How do you grip a surface where long, charged side chains sit right beside aromatic rings and prolines? That is the problem at this site on YajD, a putative HNH nuclease from Bacillota, and the binder here is a nanobody. Nothing below is measured: the structures are predictions, and every verdict on binding is inferred from them.

Target sequence: MKIVKAFYKTTRWLKKRERILRRDEYLCQECKRFGKSTTAQTVHHIHPLEDHPEYGYENWNLISLCNPCHGSMHDRTTDELTEIGKRWKERASPPLVENSN

Starting nanobody: EVQLVESGGGLVQPGGSLRLSCAASGVTFSNYENGWFRQAPGKGREFVATHLSRRGIDRTNYADSVKGRFTISRDNAGNSVYLQMNSLRAEDTAVYYCLFNIFSPGEEGRFYDYWGQGTQVTVSS

The predicted pose of the binder on its target:
Amino acid sequence: MKIVKAFYKTTRWLKKRERILRRDEYLCQECKRFGKSTTAQTVHHIHPLEDHPEYGYENWNLISLCNPCHGSMHDRTTDELTEIGKRWKERASPPLVENSN
Amino acid sequence: EVQLVESGGGLVQPGGSLRLSCAASGVTFSNYENGWFRQAPGKGREFVATHLSRRGIDRTNYADSVKGRFTISRDNAGNSVYLQMNSLRAEDTAVYYCLFNIFSPGEEGRFYDYWGQGTQVTVSS
Repeated sequence: MKIVKAFYKTTRWLKKRERILRRDEYLCQECKRFGKSTTAQTVHHIHPLEDHPEYGYENWNLISLCNPCHGSMHDRTTDELTEIGKRWKERASPPLVENSN
Repeated sequence: EVQLVESGGGLVQPGGSLRLSCAASGVTFSNYENGWFRQAPGKGREFVATHLSRRGIDRTNYADSVKGRFTISRDNAGNSVYLQMNSLRAEDTAVYYCLFNIFSPGEEGRFYDYWGQGTQVTVSS
């Protein structure tokens, strides 16, 4: 899957990105699972934007990552999710009760 | 308050087996991931195994170094998780930590990770 480049330049996205970085205390959420404090450098769509554009701005679908961890979410050759990326995708899903509007 | 209690660690000879247990209290969760991480002396914490359980989803993942030798499982109530460790090797020596992770979409979409205090596994002749 390819990232939609124009989406990432919108004011709406830039504001959401900063919101998620603040939520995550500017820390990489993958490194945090391993007890490490690493500054985040990007905000990642857990469910890829091309597969689920309707989740593009959902807080539960967004996590802050350092560049090495972000690079580990997709295979560089196939652009498919790695096992690490798939584990995040399995952990994050739409709310079934509170947000089923 | 959330409490995780690991048990089942100890000293075992190479080729032996151990079964680790982790019990959670102080939480009521409908969806969670649980798992095991380990840390050998002087090294970073290393992923071992996870089990994700959700409505209709039941998935396990293992580090390559333990595939075929370790099995993660849990009871049906979902508050206890186990790690069956077979064919143990000296390089499996570490403190083993259990993890409970809760995904809460209604609280800004946050993931909450809870860790136990650890249980020592030593594989030695």

Numbering is sequential along each chain, with no antibody scheme. Every change is in the nanobody, and each mutant is compared with the current lead, initially the starting design.

Arg55Tyr alters a CDR2 residue lying against target Leu96. Predicted binding is essentially unchanged. Tyrosine touches target Pro95 as well as Leu96, suggesting that a ring serves here about as well as arginine's aliphatic stem.

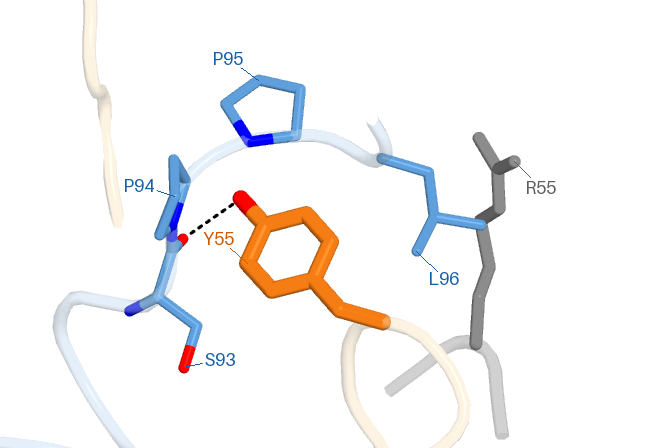
Arg55Tyr near target Pro95 and Leu96, with the old side chain gray, the new one orange and target residues blue. Only one of the repeated predictions is pictured each time, with dashes for its possible hydrogen bonds; the text goes by what most predictions agree on, which may be fewer bonds.

Phe111Gln replaces a CDR3 ring nestled against target Trp88, Arg91 and Ala92. It is predicted to be harmless, though no improvement. Glutamine only grazes those residues, so the ring's packing appears dispensable.

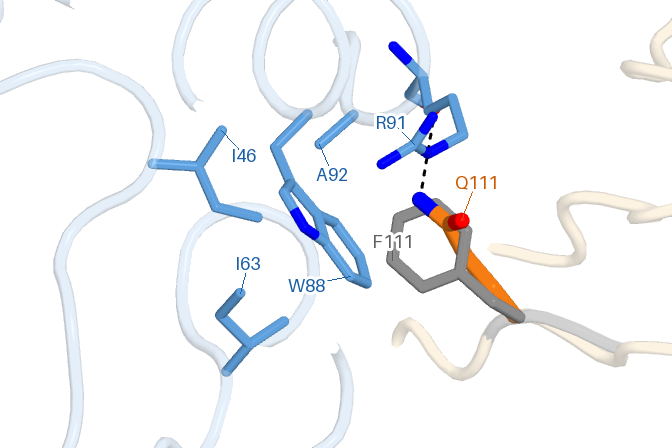
Phe111Gln with target Trp88, Arg91 and Ala92.

In CDR2, Arg54Tyr swaps out a side chain that hydrogen-bonds to target Ser93. This mutant ranks worse. The model cannot place it reliably; perhaps the rigid ring holds its hydroxyl in the wrong spot to replace that bond.

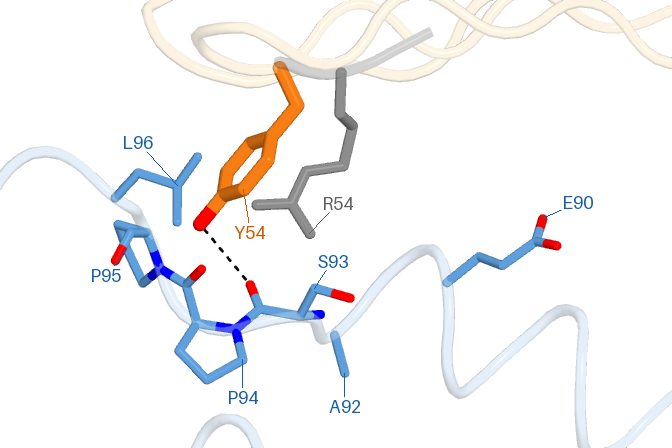
Arg54Tyr near target Glu90 and Ser93.

Phe111Lys puts a positive charge where the ring meets target Trp88, Arg91 and Ala92. It is predicted to weaken binding, and no dependable pose emerges. Since neutral glutamine is tolerated, charge is the likely culprit.

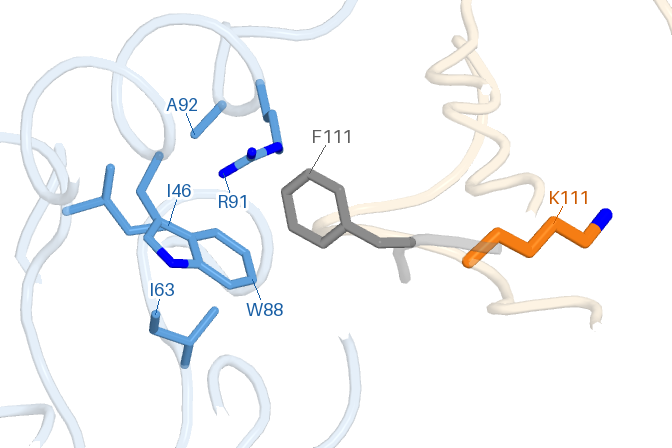
Phe111Lys with target Ile46, Ile63, Trp88 and Arg91.

Phe111Glu brings the opposite charge to the same patch. Predicted binding is reduced, again with an uncertain pose. Glutamate is nearly glutamine's shape, which suggests that partly burying either charge is costly, even beside target Arg91.

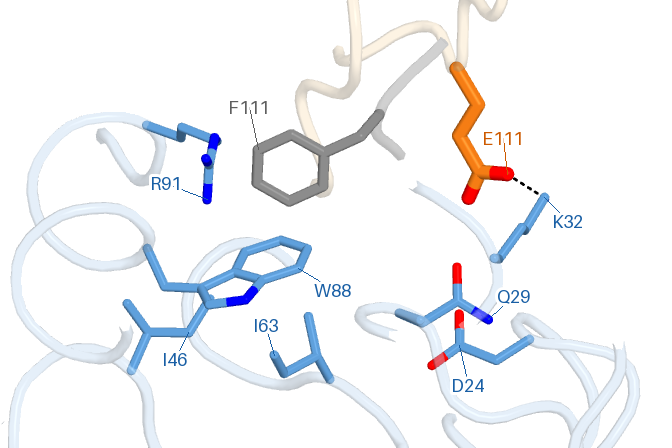
Phe111Glu with target Lys32, Trp88 and Arg91.

Phe103Met changes another CDR3 ring, resting on target Trp60 and Ala92. The mutant ranks about level. Methionine keeps the Ala92 contact and loses Trp60, so a flexible nonpolar side chain seems sufficient.

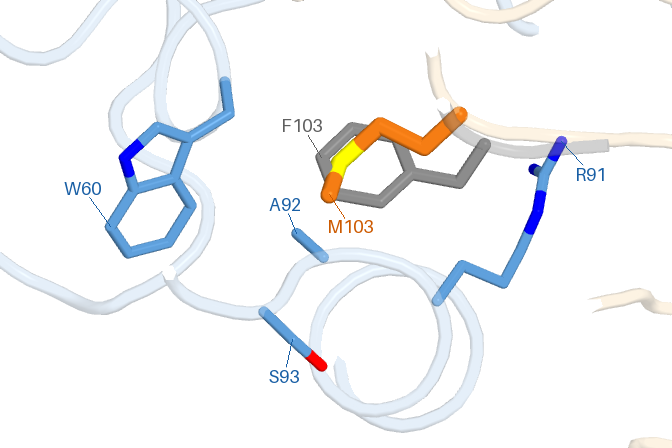
Phe103Met with target Trp60 and Ala92.

In CDR1, Glu33Tyr replaces a carboxylate that forms salt bridges with target Arg33 and Arg91. This is expected to be a weaker binder. Its placement is unreliable, plausibly because a neutral ring cannot balance those arginines.

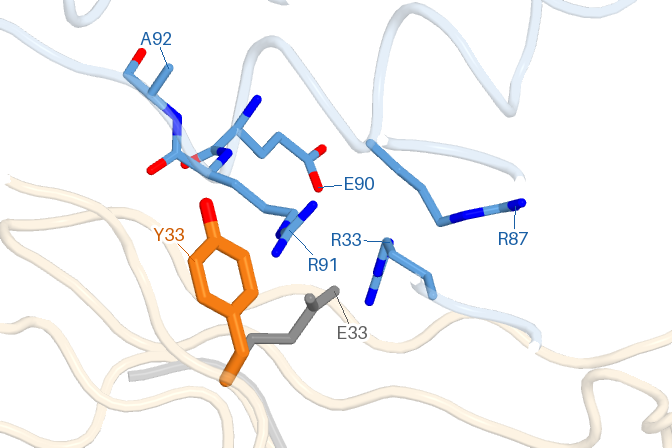
Glu33Tyr, laid onto the earlier design's pose, with target Arg33 and Arg91.

Asp113Leu alters a CDR3 residue that only brushes target Arg33 and Arg91. It is predicted to strengthen binding greatly, and the mutant becomes the current lead. Leucine lies against target Lys32 and Arg33, probably using their hydrocarbon stems as a nonpolar surface. The aspartate may have been shedding water without earning a salt bridge in return.

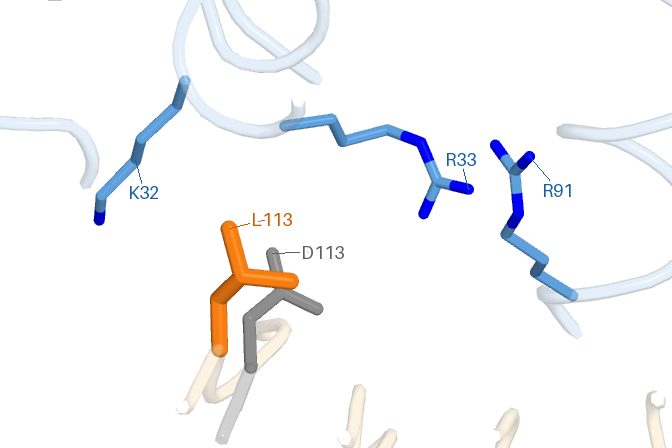
Asp113Leu with target Lys32, Arg33 and Arg91.

Leu52Pro changes a CDR2 residue that leans on target Glu90 and Arg91. The result is expected to be a far weaker binder, with no trustworthy pose. Proline has less reach and lacks a backbone NH, so it may both remove packing and distort the start of the loop.

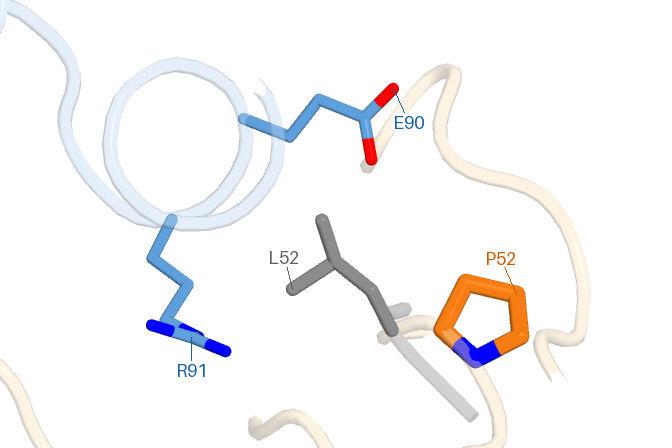
Leu52Pro, laid onto the earlier design's pose, with target Glu90 and Arg91.

Gly109Arg adds a side chain where the CDR3 backbone hydrogen-bonds to target Arg23. It ranks worse. The arginine reaches target Trp60 and Pro95, but the backbone bond disappears, hinting that the loop must rearrange to accommodate it.

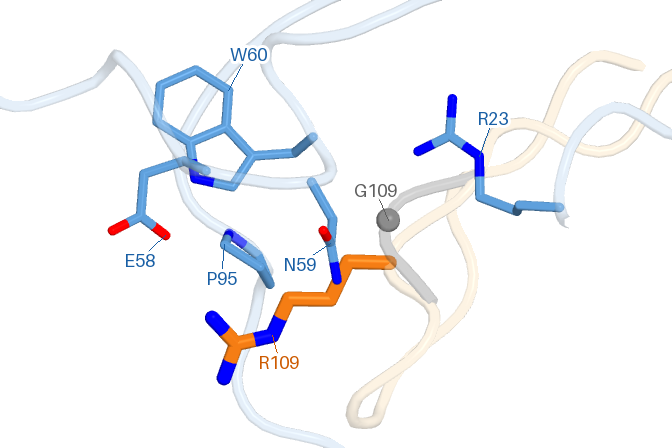
Gly109Arg with target Arg23, Trp60 and Pro95.

Asn101Gln lengthens a CDR3 amide that, in the current lead, hardly meets target Arg33 and Arg91. Predicted binding is improved, and this mutant takes over, carrying Leu113 with it. Glutamine hydrogen-bonds to target Arg33, likely thanks to its extra methylene. Neighbors shift too: binder Arg54 and Phe103 now rest on target Arg91 as binder Glu33 eases off it, and binder Phe111 reaches target Ile46.

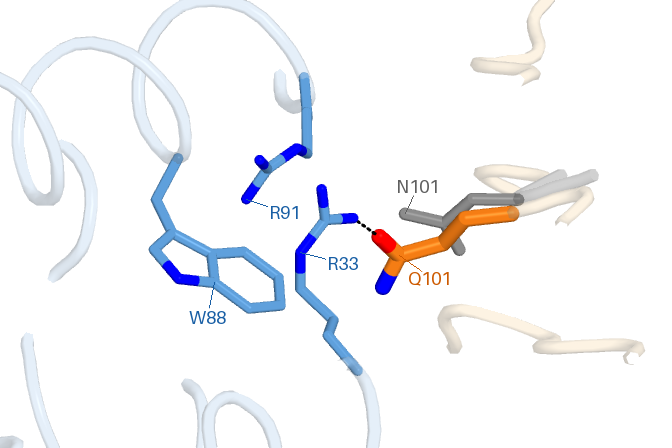
Asn101Gln with target Arg33, Trp88 and Arg91.

Arg54Leu replaces an arginine that now lies against target Arg91 and hydrogen-bonds to target Ser93 and the Glu90 backbone. The change is predicted to be harmful. Leucine scarcely reaches Glu90 or Ser93 and cannot supply side-chain hydrogen bonds, which probably explains the loss.

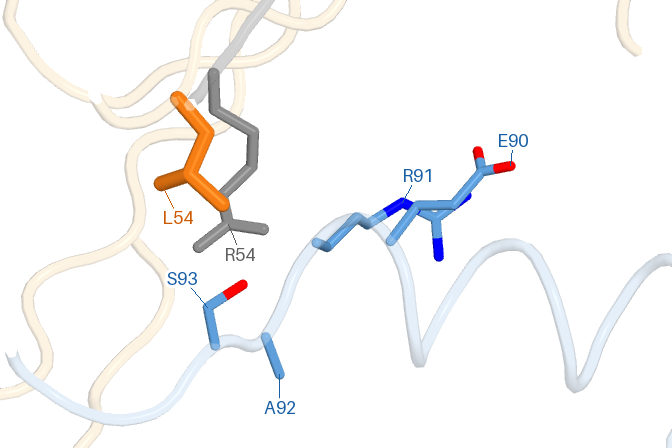
Arg54Leu with target Glu90, Arg91 and Ser93.

Arg54His offers a small polar ring in place of that arginine and its contacts with target Glu90, Arg91 and Ser93. Predicted binding holds about steady, and the current lead stays. Histidine retains only the Ser93 hydrogen bond, which appears to be enough.

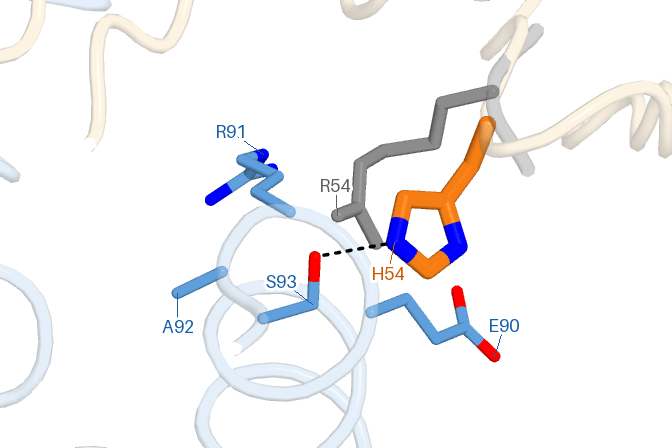
Arg54His with target Glu90, Arg91 and Ser93.

Phe103Glu introduces an acid where the ring now spans target Trp60, Arg91, Ala92 and Ser93. It is predicted to weaken binding. Glutamate finds no stable partner, while binder Arg54 loses its bond to target Ser93 and binder Pro105 leaves target Pro95. Given that methionine is tolerated in the starting design, nonpolar bulk here probably helps seat the surrounding loops.

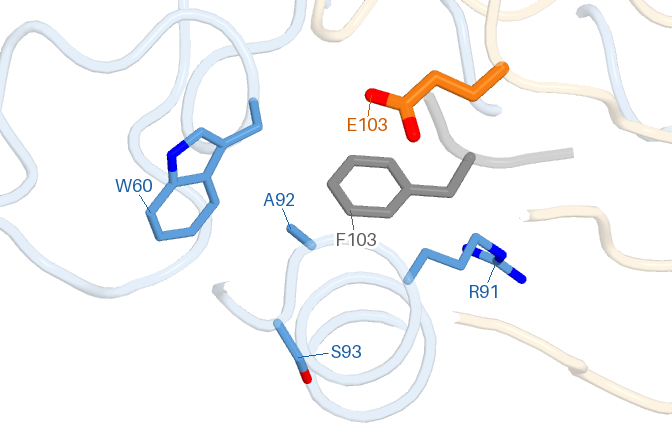
Phe103Glu with target Trp60, Arg91, Ala92 and Ser93.

Pro105His changes a CDR3 residue set against target Trp60 and Pro95. The mutant ranks worse. Histidine touches the same residues, so local contacts do not explain it. Binder Phe103, however, loses target Arg91, Ala92 and Ser93, suggesting that proline's rigidity keeps the loop in shape.

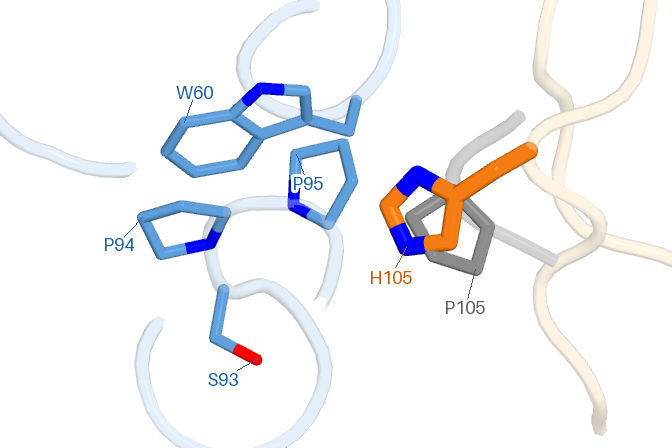
Pro105His with target Trp60 and Pro95.

Gly109Glu places an acid on the glycine whose backbone bonds to target Arg23. Predicted binding is reduced. That bond survives and glutamate adds one to target Asn59, but binder Phe103 slips off target Arg91, Ala92 and Ser93. With arginine also unfavorable, the loop may need glycine's small size or backbone freedom.

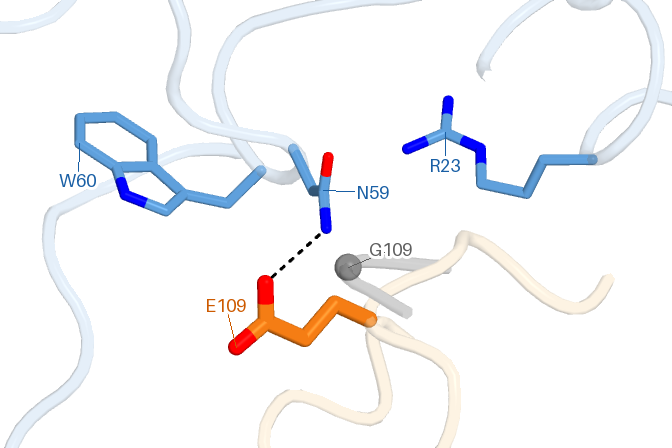
Gly109Glu with target Arg23, Asn59 and Trp60.

Arg54Asn substitutes a short amide for the arginine contacting target Glu90, Arg91 and Ser93. It is predicted to be harmless, without displacing the current lead. Asparagine keeps the hydrogen bonds to Ser93 and the Glu90 backbone. Across the changes here, a well-placed polar group seems to matter more than positive charge.

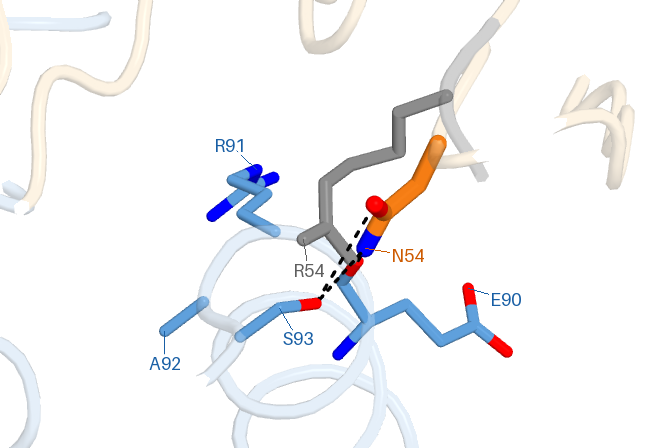
Arg54Asn with target Glu90, Arg91 and Ser93.

The best design overall is the starting nanobody plus Asp113Leu and Asn101Gln. It ranks far better than the start, although confidence in its predicted interface is only moderate.

Final sequence: EVQLVESGGGLVQPGGSLRLSCAASGVTFSNYENGWFRQAPGKGREFVATHLSRRGIDRTNYADSVKGRFTISRDNAGNSVYLQMNSLRAEDTAVYYCLFQIFSPGEEGRFYLYWGQGTQVTVSS

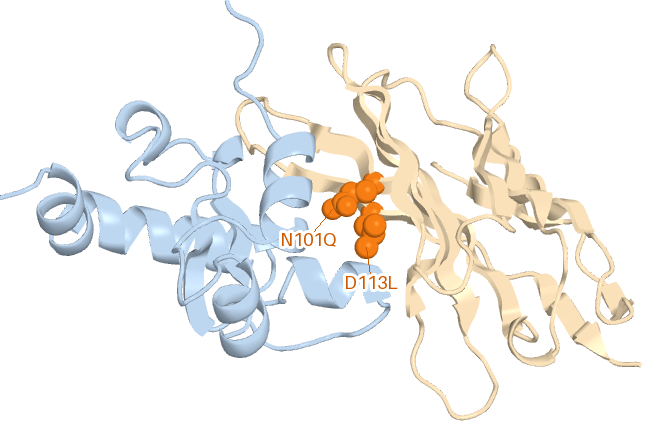
The whole final complex, with the target pale blue, the binder pale orange and the side chains that differ from the start as orange spheres.

So what does this target want? Around its Lys32, Arg33 and Arg91, the predictions favor a division of labor: binder Glu33 supplies salt bridges, Gln101 reaches in for a hydrogen bond, and Leu113 provides nonpolar packing. Toward target Ser93, they favor a hydrogen-bonding side chain at binder position 54, with arginine, histidine and asparagine comparable. Along target Trp60 and the stretch from Glu90 to Pro95, they favor Leu52, a nonpolar residue at 103 and an uncharged one at 111, with Pro105 and Gly109 apparently preserving the shape of CDR3.

They disfavor charge at binder position 111, an acid at 103, tyrosine at 33, leucine or tyrosine at 54, proline at 52, histidine at 105 and long charged side chains at 109. A nearby arginine does not by itself justify adding an acid, and a new contact may not pay if it unseats the rest of the loop.